Designing a minibinder against antibiotic biosynthesis monooxygenase

How can a small protein grip a surface where positive charges, negative charges and nonpolar side chains lie close together? This site on the target, antibiotic biosynthesis monooxygenase, mixes all three across helices, strands and loops. A binder has to fit that shape while compensating for the water it displaces from polar groups.

Target sequence: MILEIATFDIKEQSQTAFIDAFQEAKLVVSKSKGFIGLEFQHCIEIPTKFVVLIQWETLEDHTIGFRESPLFTQWRAILSPHFQNPPIAEHFEIIDSL

The starting binder, a helical protein of 85 residues: QTIAENIAAAGLTEEQFRDLMREPEERMRRVADEEGMSPEEREARLAYMRQAAAYKVSQLPLASLPEEEALAQYRRILRLNPYGQ

All structures and binding outcomes here are computed predictions, and none is measured in an experiment. Each mutant is made from and compared with the incumbent, the best design so far, and its edits carry forward only if it ranks better.

What do Arg27Leu, Leu80Lys and Gln85Asn do to the starting binder? They are predicted to weaken binding greatly. In the incumbent, Arg27 on helix 2 forms a salt bridge with target Glu68, Leu80 on helix 4 grazes target Leu59 and Thr63, and the terminal Gln85 rests against target Phe72, Trp75 and Pro87. The mutant cannot be placed reliably, so no single edit can be blamed.

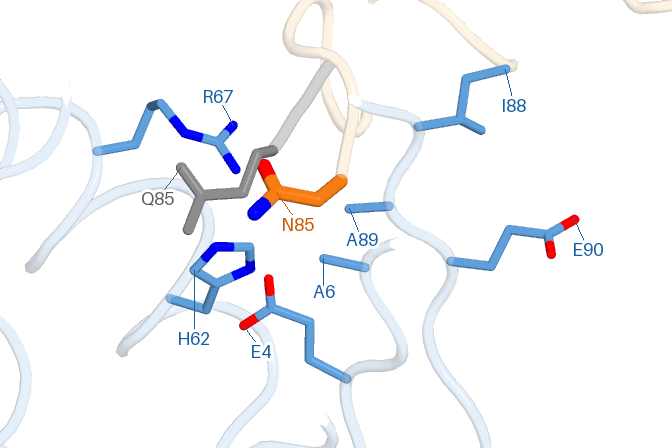
Gln85Asn is overlaid on the earlier pose near target Glu4, His62 and Arg67, with the old side chain gray, the new one orange and target residues blue. The close-ups each come from a single predicted structure, whose polar contacts are dashed; the description keeps to bonds found in a majority of the models.

How does Tyr48Trp, on helix 3, fare alone? It ranks about the same and is not kept. Either aromatic ring lies against target Arg76, and the larger one finds no new partner.

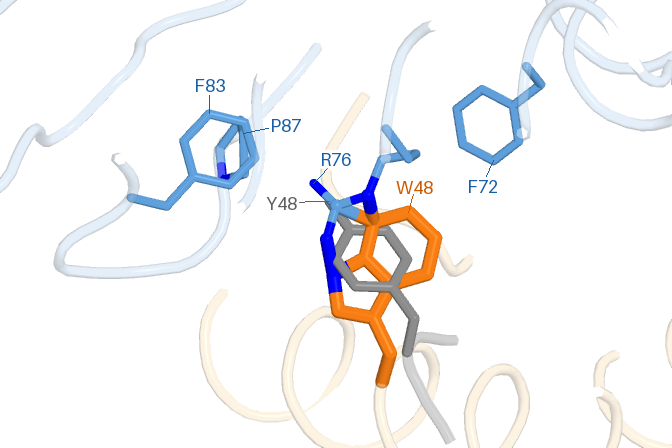
Tyr48Trp is shown with target Phe72, Arg76, Phe83 and Pro87.

What about Arg27Val, Glu41Tyr and Gln85Met? The predicted effect is strongly negative, and the binding position is uncertain. Valine cannot keep the salt bridge to target Glu68, and methionine lacks glutamine's polar amide. Either loss could matter, though the change at binder Glu41, which only skims target Thr73, cannot be excluded.

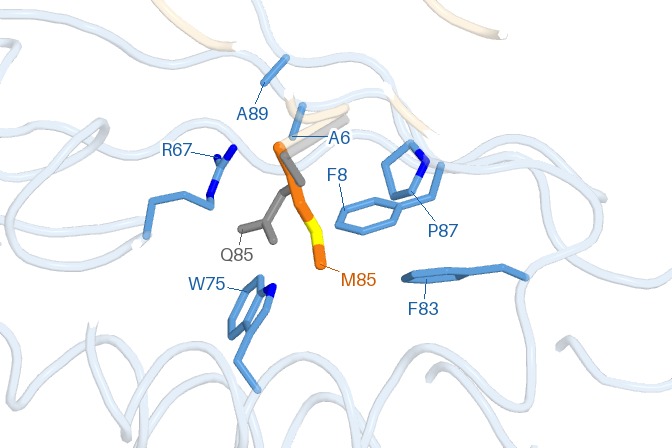
Gln85Met appears among target Phe8, Arg67, Trp75 and Pro87.

How do Arg45Leu and Ala52Trp, both on helix 3, compare? The mutant ranks far worse, with no dependable pose. Leucine cannot reproduce the hydrogen bonds from binder Arg45 to target Thr73 and the Ser69 backbone. Tryptophan may also be too large for the spot where binder Ala52 meets target Pro86.

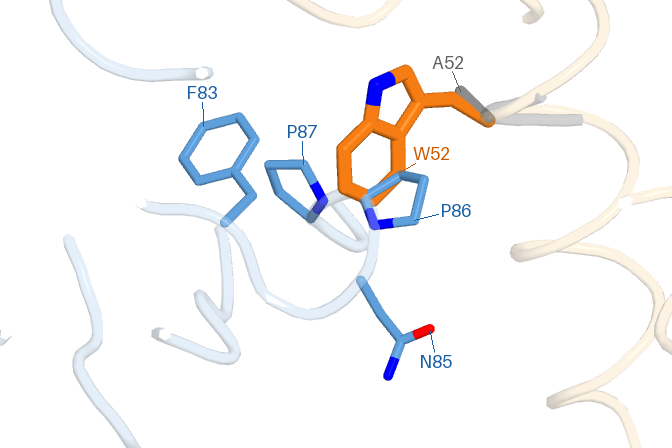
Ala52Trp is overlaid on the earlier pose beside target Phe83, Asn85, Pro86 and Pro87.

What follows from Gly84Phe and Gln85Ala in the binder's tail? The model finds this mutant less likely to bind and leaves its placement unsettled. Binder Gly84 makes backbone-to-backbone hydrogen bonds with target Ile88 and Ala89. A bulky residue may disturb that pairing, while alanine removes most of the neighboring side chain.

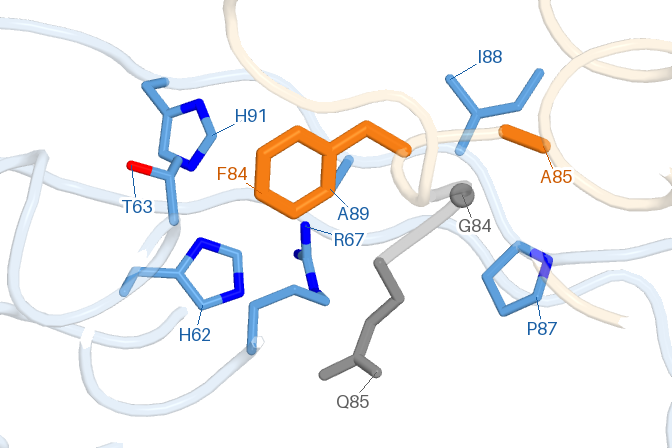
Gly84Phe and Gln85Ala are overlaid on the earlier pose near target Arg67, Pro87, Ile88 and Ala89.

And Gln51Glu with Gly84Val? The pair is predicted to diminish binding sharply. One edit puts a charge where helix 3 touches target Pro86, and the other puts a branched residue in the flexible tail. Both are plausible costs, but there is no trustworthy structure to separate them.

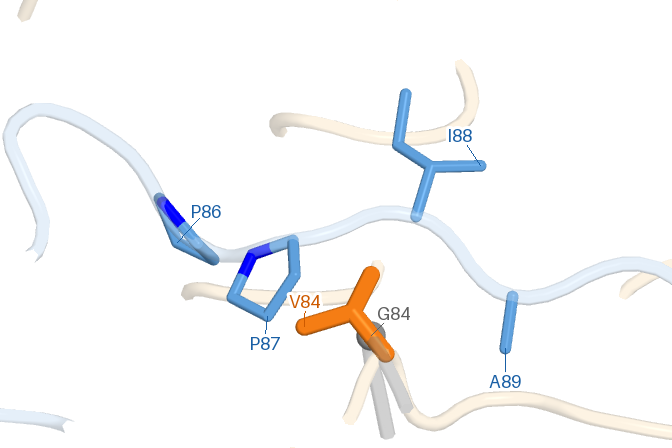
Gly84Val is drawn with target Pro86, Pro87, Ile88 and Ala89.

Where do Tyr48Ile and Tyr55Phe leave the design? It ranks far worse and cannot be positioned with confidence. Isoleucine removes the flat ring that lies against target Arg76. Phenylalanine removes only a hydroxyl from the helix 3 residue covering target Asn85, Pro86 and Ile88.

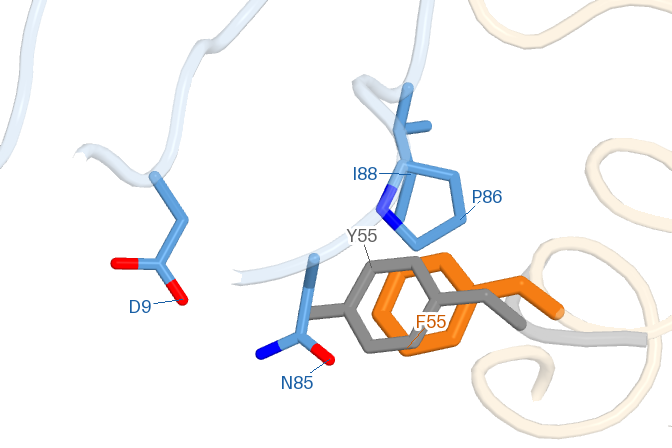
Tyr55Phe is shown with target Asp9, Asn85, Pro86 and Ile88.

What does Glu35Leu do on helix 2? It is predicted to strengthen binding, and this mutant becomes the incumbent. The glutamate only brushes target Glu68, Ser69 and Pro70, whereas leucine settles against Ser69 and Pro70. A nonpolar side chain probably suits the proline ring, and removing an acid near Glu68 may help. Elsewhere, binder Arg45 gains contact with target Phe72, and binder Asn81 hydrogen-bonds to the target's Ala89 backbone.

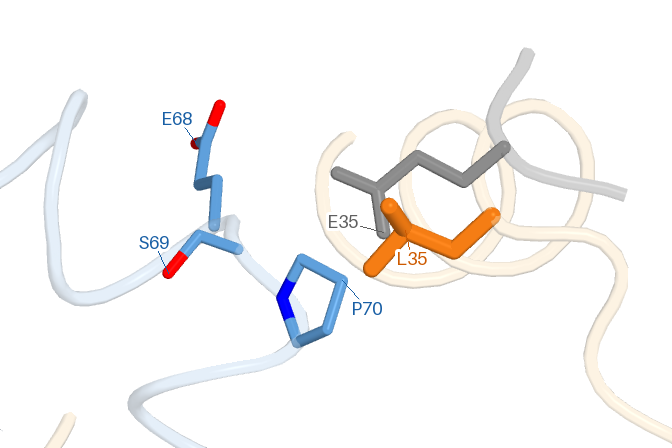
Glu35Leu appears beside target Glu68, Ser69 and Pro70.

How does this incumbent respond to Tyr48Trp and Tyr55Phe? Predicted binding is essentially unchanged, so neither is kept. Binder Trp48 reaches target Phe83, Pro86 and Pro87 as well as Arg76, without evident benefit, and Phe55 keeps the tyrosine's partners. The hydroxyl looks dispensable here, which suggests that isoleucine at 48 is the likelier problem in the earlier pair.

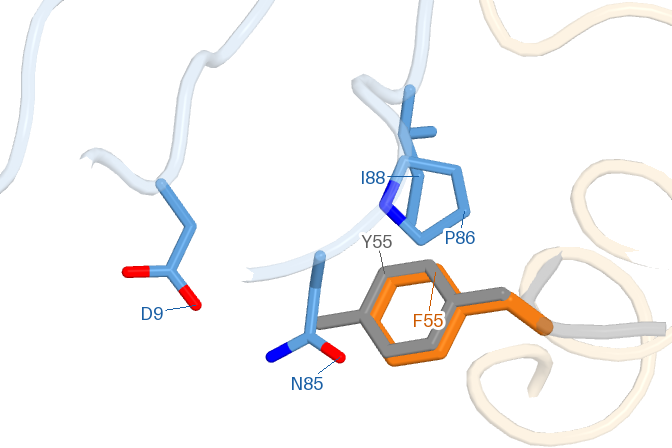
Tyr55Phe is drawn alongside target Asp9, Asn85, Pro86 and Ile88.

What if Tyr48Trp comes with Glu34Arg? The predicted effect is positive, and both edits carry forward. On helix 2, Glu34 has no lasting target contact, but Arg34 forms a salt bridge with target Glu68 and hydrogen-bonds to its backbone. Binder Trp48 stays against target Arg76, while the recently gained contacts with target Phe72 and Ala89 lapse. Since Tyr48Trp alone is neutral in the starting binder, the arginine probably supplies the gain.

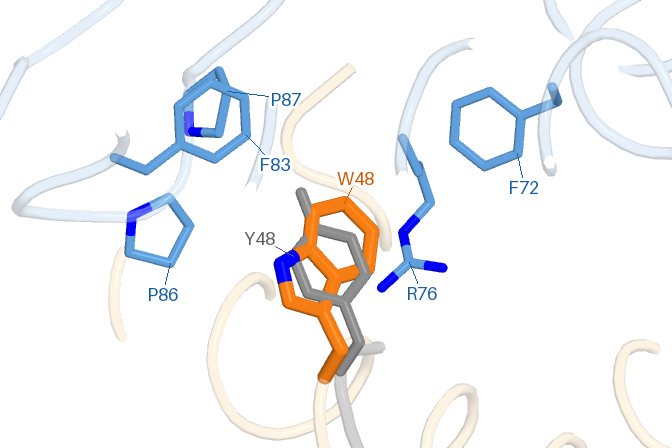
Tyr48Trp appears with target Phe72, Arg76, Phe83, Pro86 and Pro87.

What does Gly84Phe do by itself? It ranks worse. The backbone pairing with target Ile88 and Ala89 gives way to a backbone hydrogen bond with target Arg67. Binder Tyr83 also leaves target Phe72, and binder Arg45 trades its bond to target Thr73 for contact with Phe72. Glycine seems to permit a tail shape that larger residues disturb.

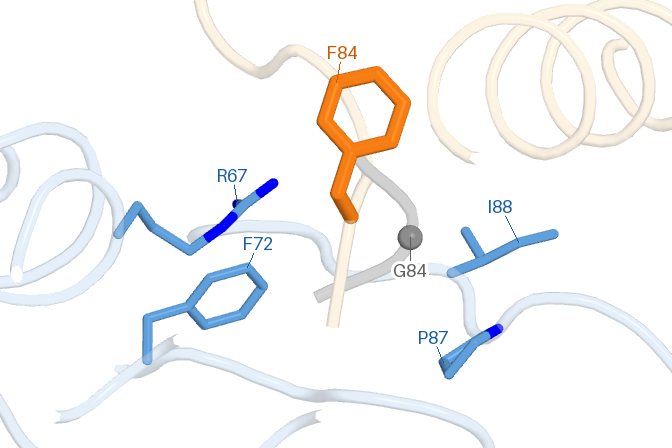
Gly84Phe is shown with target Arg67, Phe72, Pro87 and Ile88.

What happens when Leu35Glu restores the starting residue? The reversal is predicted to weaken binding. Glutamate still touches target Pro70 but loses Ser69, and a new contact between binder Trp48 and target Pro87 does not compensate. Exchanges in both directions therefore favor leucine.

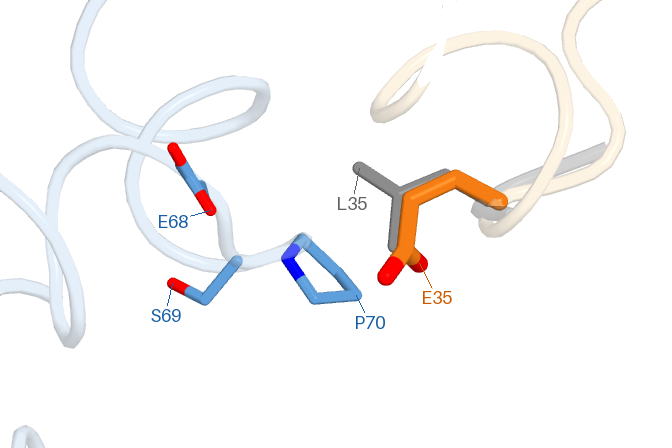
Leu35Glu is drawn beside target Glu68, Ser69 and Pro70.

How do Arg27Met, Glu41Phe and Gly84Met fare together? The mutant is far less likely to bind, by the model, and has no well-defined placement. It gives up Arg27's salt bridge to target Glu68 and replaces the glycine that pairs with the target's strand. Any relief of repulsion between binder Arg27 and nearby target Arg67 is apparently outweighed, and the part played by Glu41Phe is unknown.

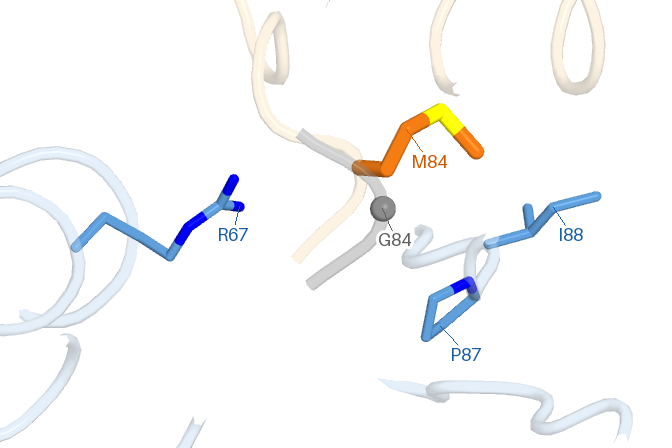
Gly84Met appears with target Arg67, Pro87 and Ile88.

What is the effect of Leu80Ile on helix 4? The ranking hardly moves, and leucine stays. The backbone of binder Leu80 hydrogen-bonds to target Arg67, whereas isoleucine makes only glancing contact with target Thr63 and Arg67. The position appears to tolerate either nonpolar shape.

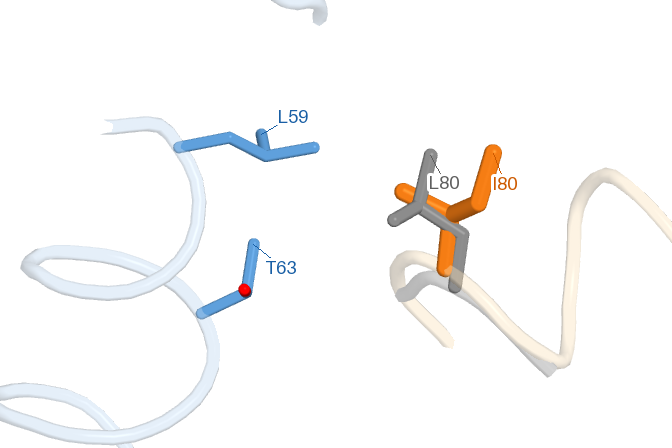
Leu80Ile is shown near target Leu59 and Thr63.

And Gln59Met on helix 3? Its predicted effect is negative. Both side chains touch target Ile88, so the local contact does not explain the result. The cost may lie in the tail, where binder Gly84 loses its backbone pairing with target Ile88 and Ala89, although other binder residues gain contacts with target His62, Pro87 and Ala89.

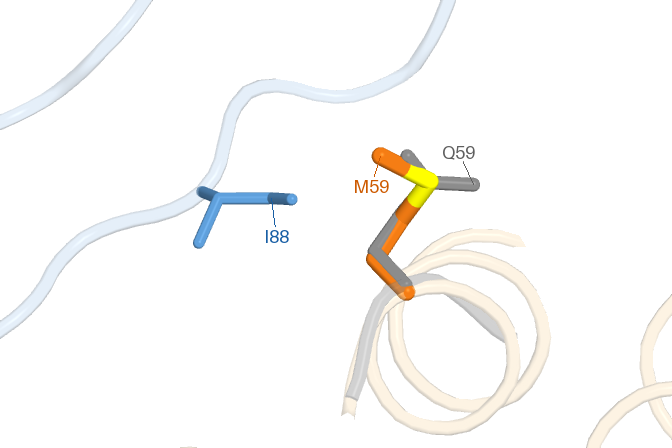
Gln59Met is drawn with target Ile88.

What comes of Arg45Glu, Asn81Asp and Pro82Ala? They are predicted to boost binding, and all three enter the incumbent. Binder Arg45 hydrogen-bonds to target Thr73 but sits near the like charge of target Arg76, with which Glu45 instead forms a salt bridge. In the tail, Asp81 turns a hydrogen bond with target Arg67 into a salt bridge, and Ala82 loses proline's faint contact with that arginine. Binder Lys56 also engages target Ile88 and Ala89, and Trp48 reaches target Pro87. Charge matching is a likely explanation, though no edit is isolated.

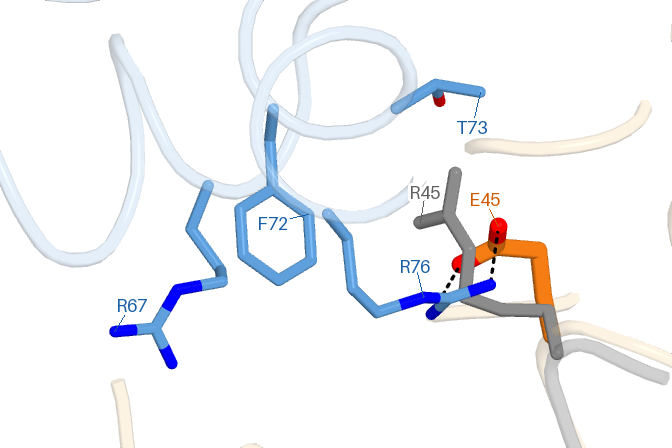
Arg45Glu appears among target Arg67, Phe72, Thr73 and Arg76.

How do Ala52Met and Gln85Tyr compare? This mutant ranks far worse. Binder Tyr85 hydrogen-bonds to target Glu4 and reaches Ala6, Phe8 and Trp75, but gives up glutamine's contacts with target Arg67 and Phe72. Binder Met52 still meets target Pro86, while its neighbors Trp48 and Gln51 lose that proline. Added bulk at either position may push helix 3 off the target's loop, so new contacts need not mean a better fit.

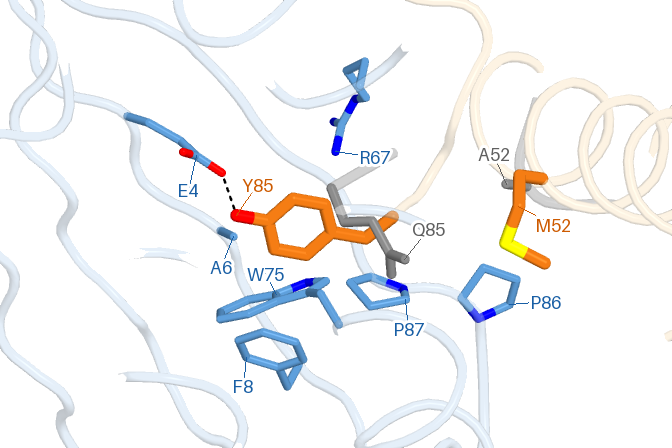
Gln85Tyr and Ala52Met are shown with target Glu4, Phe8, Trp75 and Pro86.

What do Ala82Pro and Tyr83Gly do in the tail? They are predicted to strengthen binding, and both are kept. Proline returns to its light contact with target Arg67. Binder position 83 no longer lays a ring against target Arg67 and Phe72, and instead hydrogen-bonds to Arg67 through its backbone. Binder Gly84 shifts its backbone pairing from target Ile88 and Ala89 to Pro87, which binder Trp48 no longer touches. A rigid proline followed by flexible glycines may let the tail lie more comfortably.

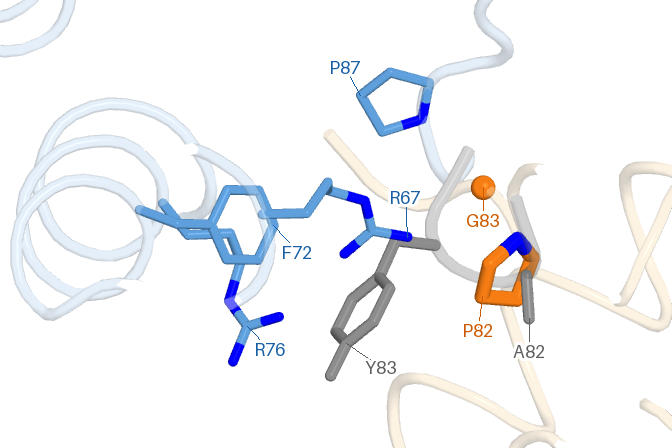
Tyr83Gly and Ala82Pro are drawn with target Arg67, Phe72, Arg76 and Pro87.

What about Arg29Gln, Lys56Gln and Gly84Phe? Together they are predicted to diminish binding. Binder position 29 makes no persistent target contact either way, and Gln56 only grazes target Ile88, where lysine sits closely. Binder Phe84 finds target Phe72, but the backbone bonds from binder positions 83 and 84 to target Arg67 and Pro87 disappear. This fits the other Gly84 replacements, though the accompanying edits may contribute.

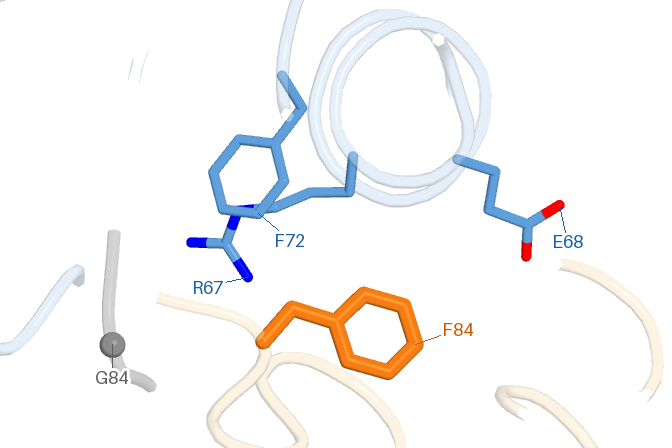
Gly84Phe is shown near target Arg67, Glu68 and Phe72, with the old binder overlaid on the new pose.

The best design overall is the incumbent produced by Ala82Pro and Tyr83Gly. It ranks far better than the start, and its interface is predicted with confidence. With Pro82 restored, it differs from the start by Glu34Arg, Glu35Leu, Arg45Glu, Tyr48Trp, Asn81Asp and Tyr83Gly.

Final sequence: QTIAENIAAAGLTEEQFRDLMREPEERMRRVADRLGMSPEEREAELAWMRQAAAYKVSQLPLASLPEEEALAQYRRILRLDPGGQ

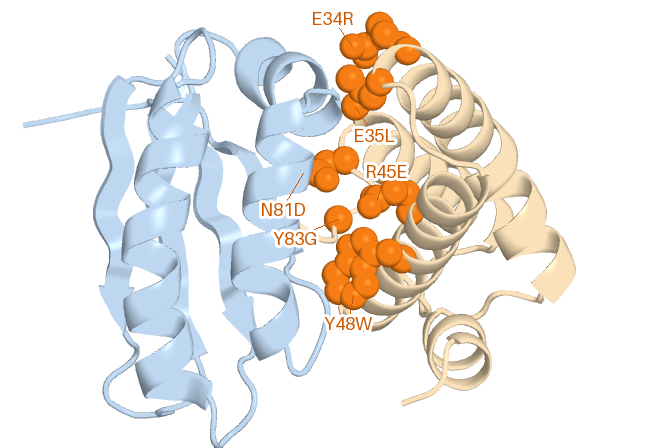
The whole final complex shows the target in pale blue and the binder in pale orange, with side chains that differ from the start as orange spheres.

The predictions favor a binder that meets this target's charges with their opposites: arginines at binder positions 27 and 34 for target Glu68, glutamate at 45 for target Arg76, and aspartate at 81 for target Arg67. They also favor close nonpolar contact with the target's prolines. That means leucine at 35 for Pro70, and aromatic rings at 48 and 55 with a small residue at 52 around Pro86. Binder Lys56 and Gln59 extend this face to target Ile88.

In the tail, the predictions favor glycines at 83 and 84, whose backbones bond to the target, and glutamine at 85, which in the final design hydrogen-bonds to target Glu4, His62 and Arg67. Single edits argue against glutamate at 35, methionine at 59 and phenylalanine at 84. Replacing Arg27 or Gln85, enlarging Ala52 and removing the ring at 48 also look best avoided, although that evidence comes only from mutants carrying several edits.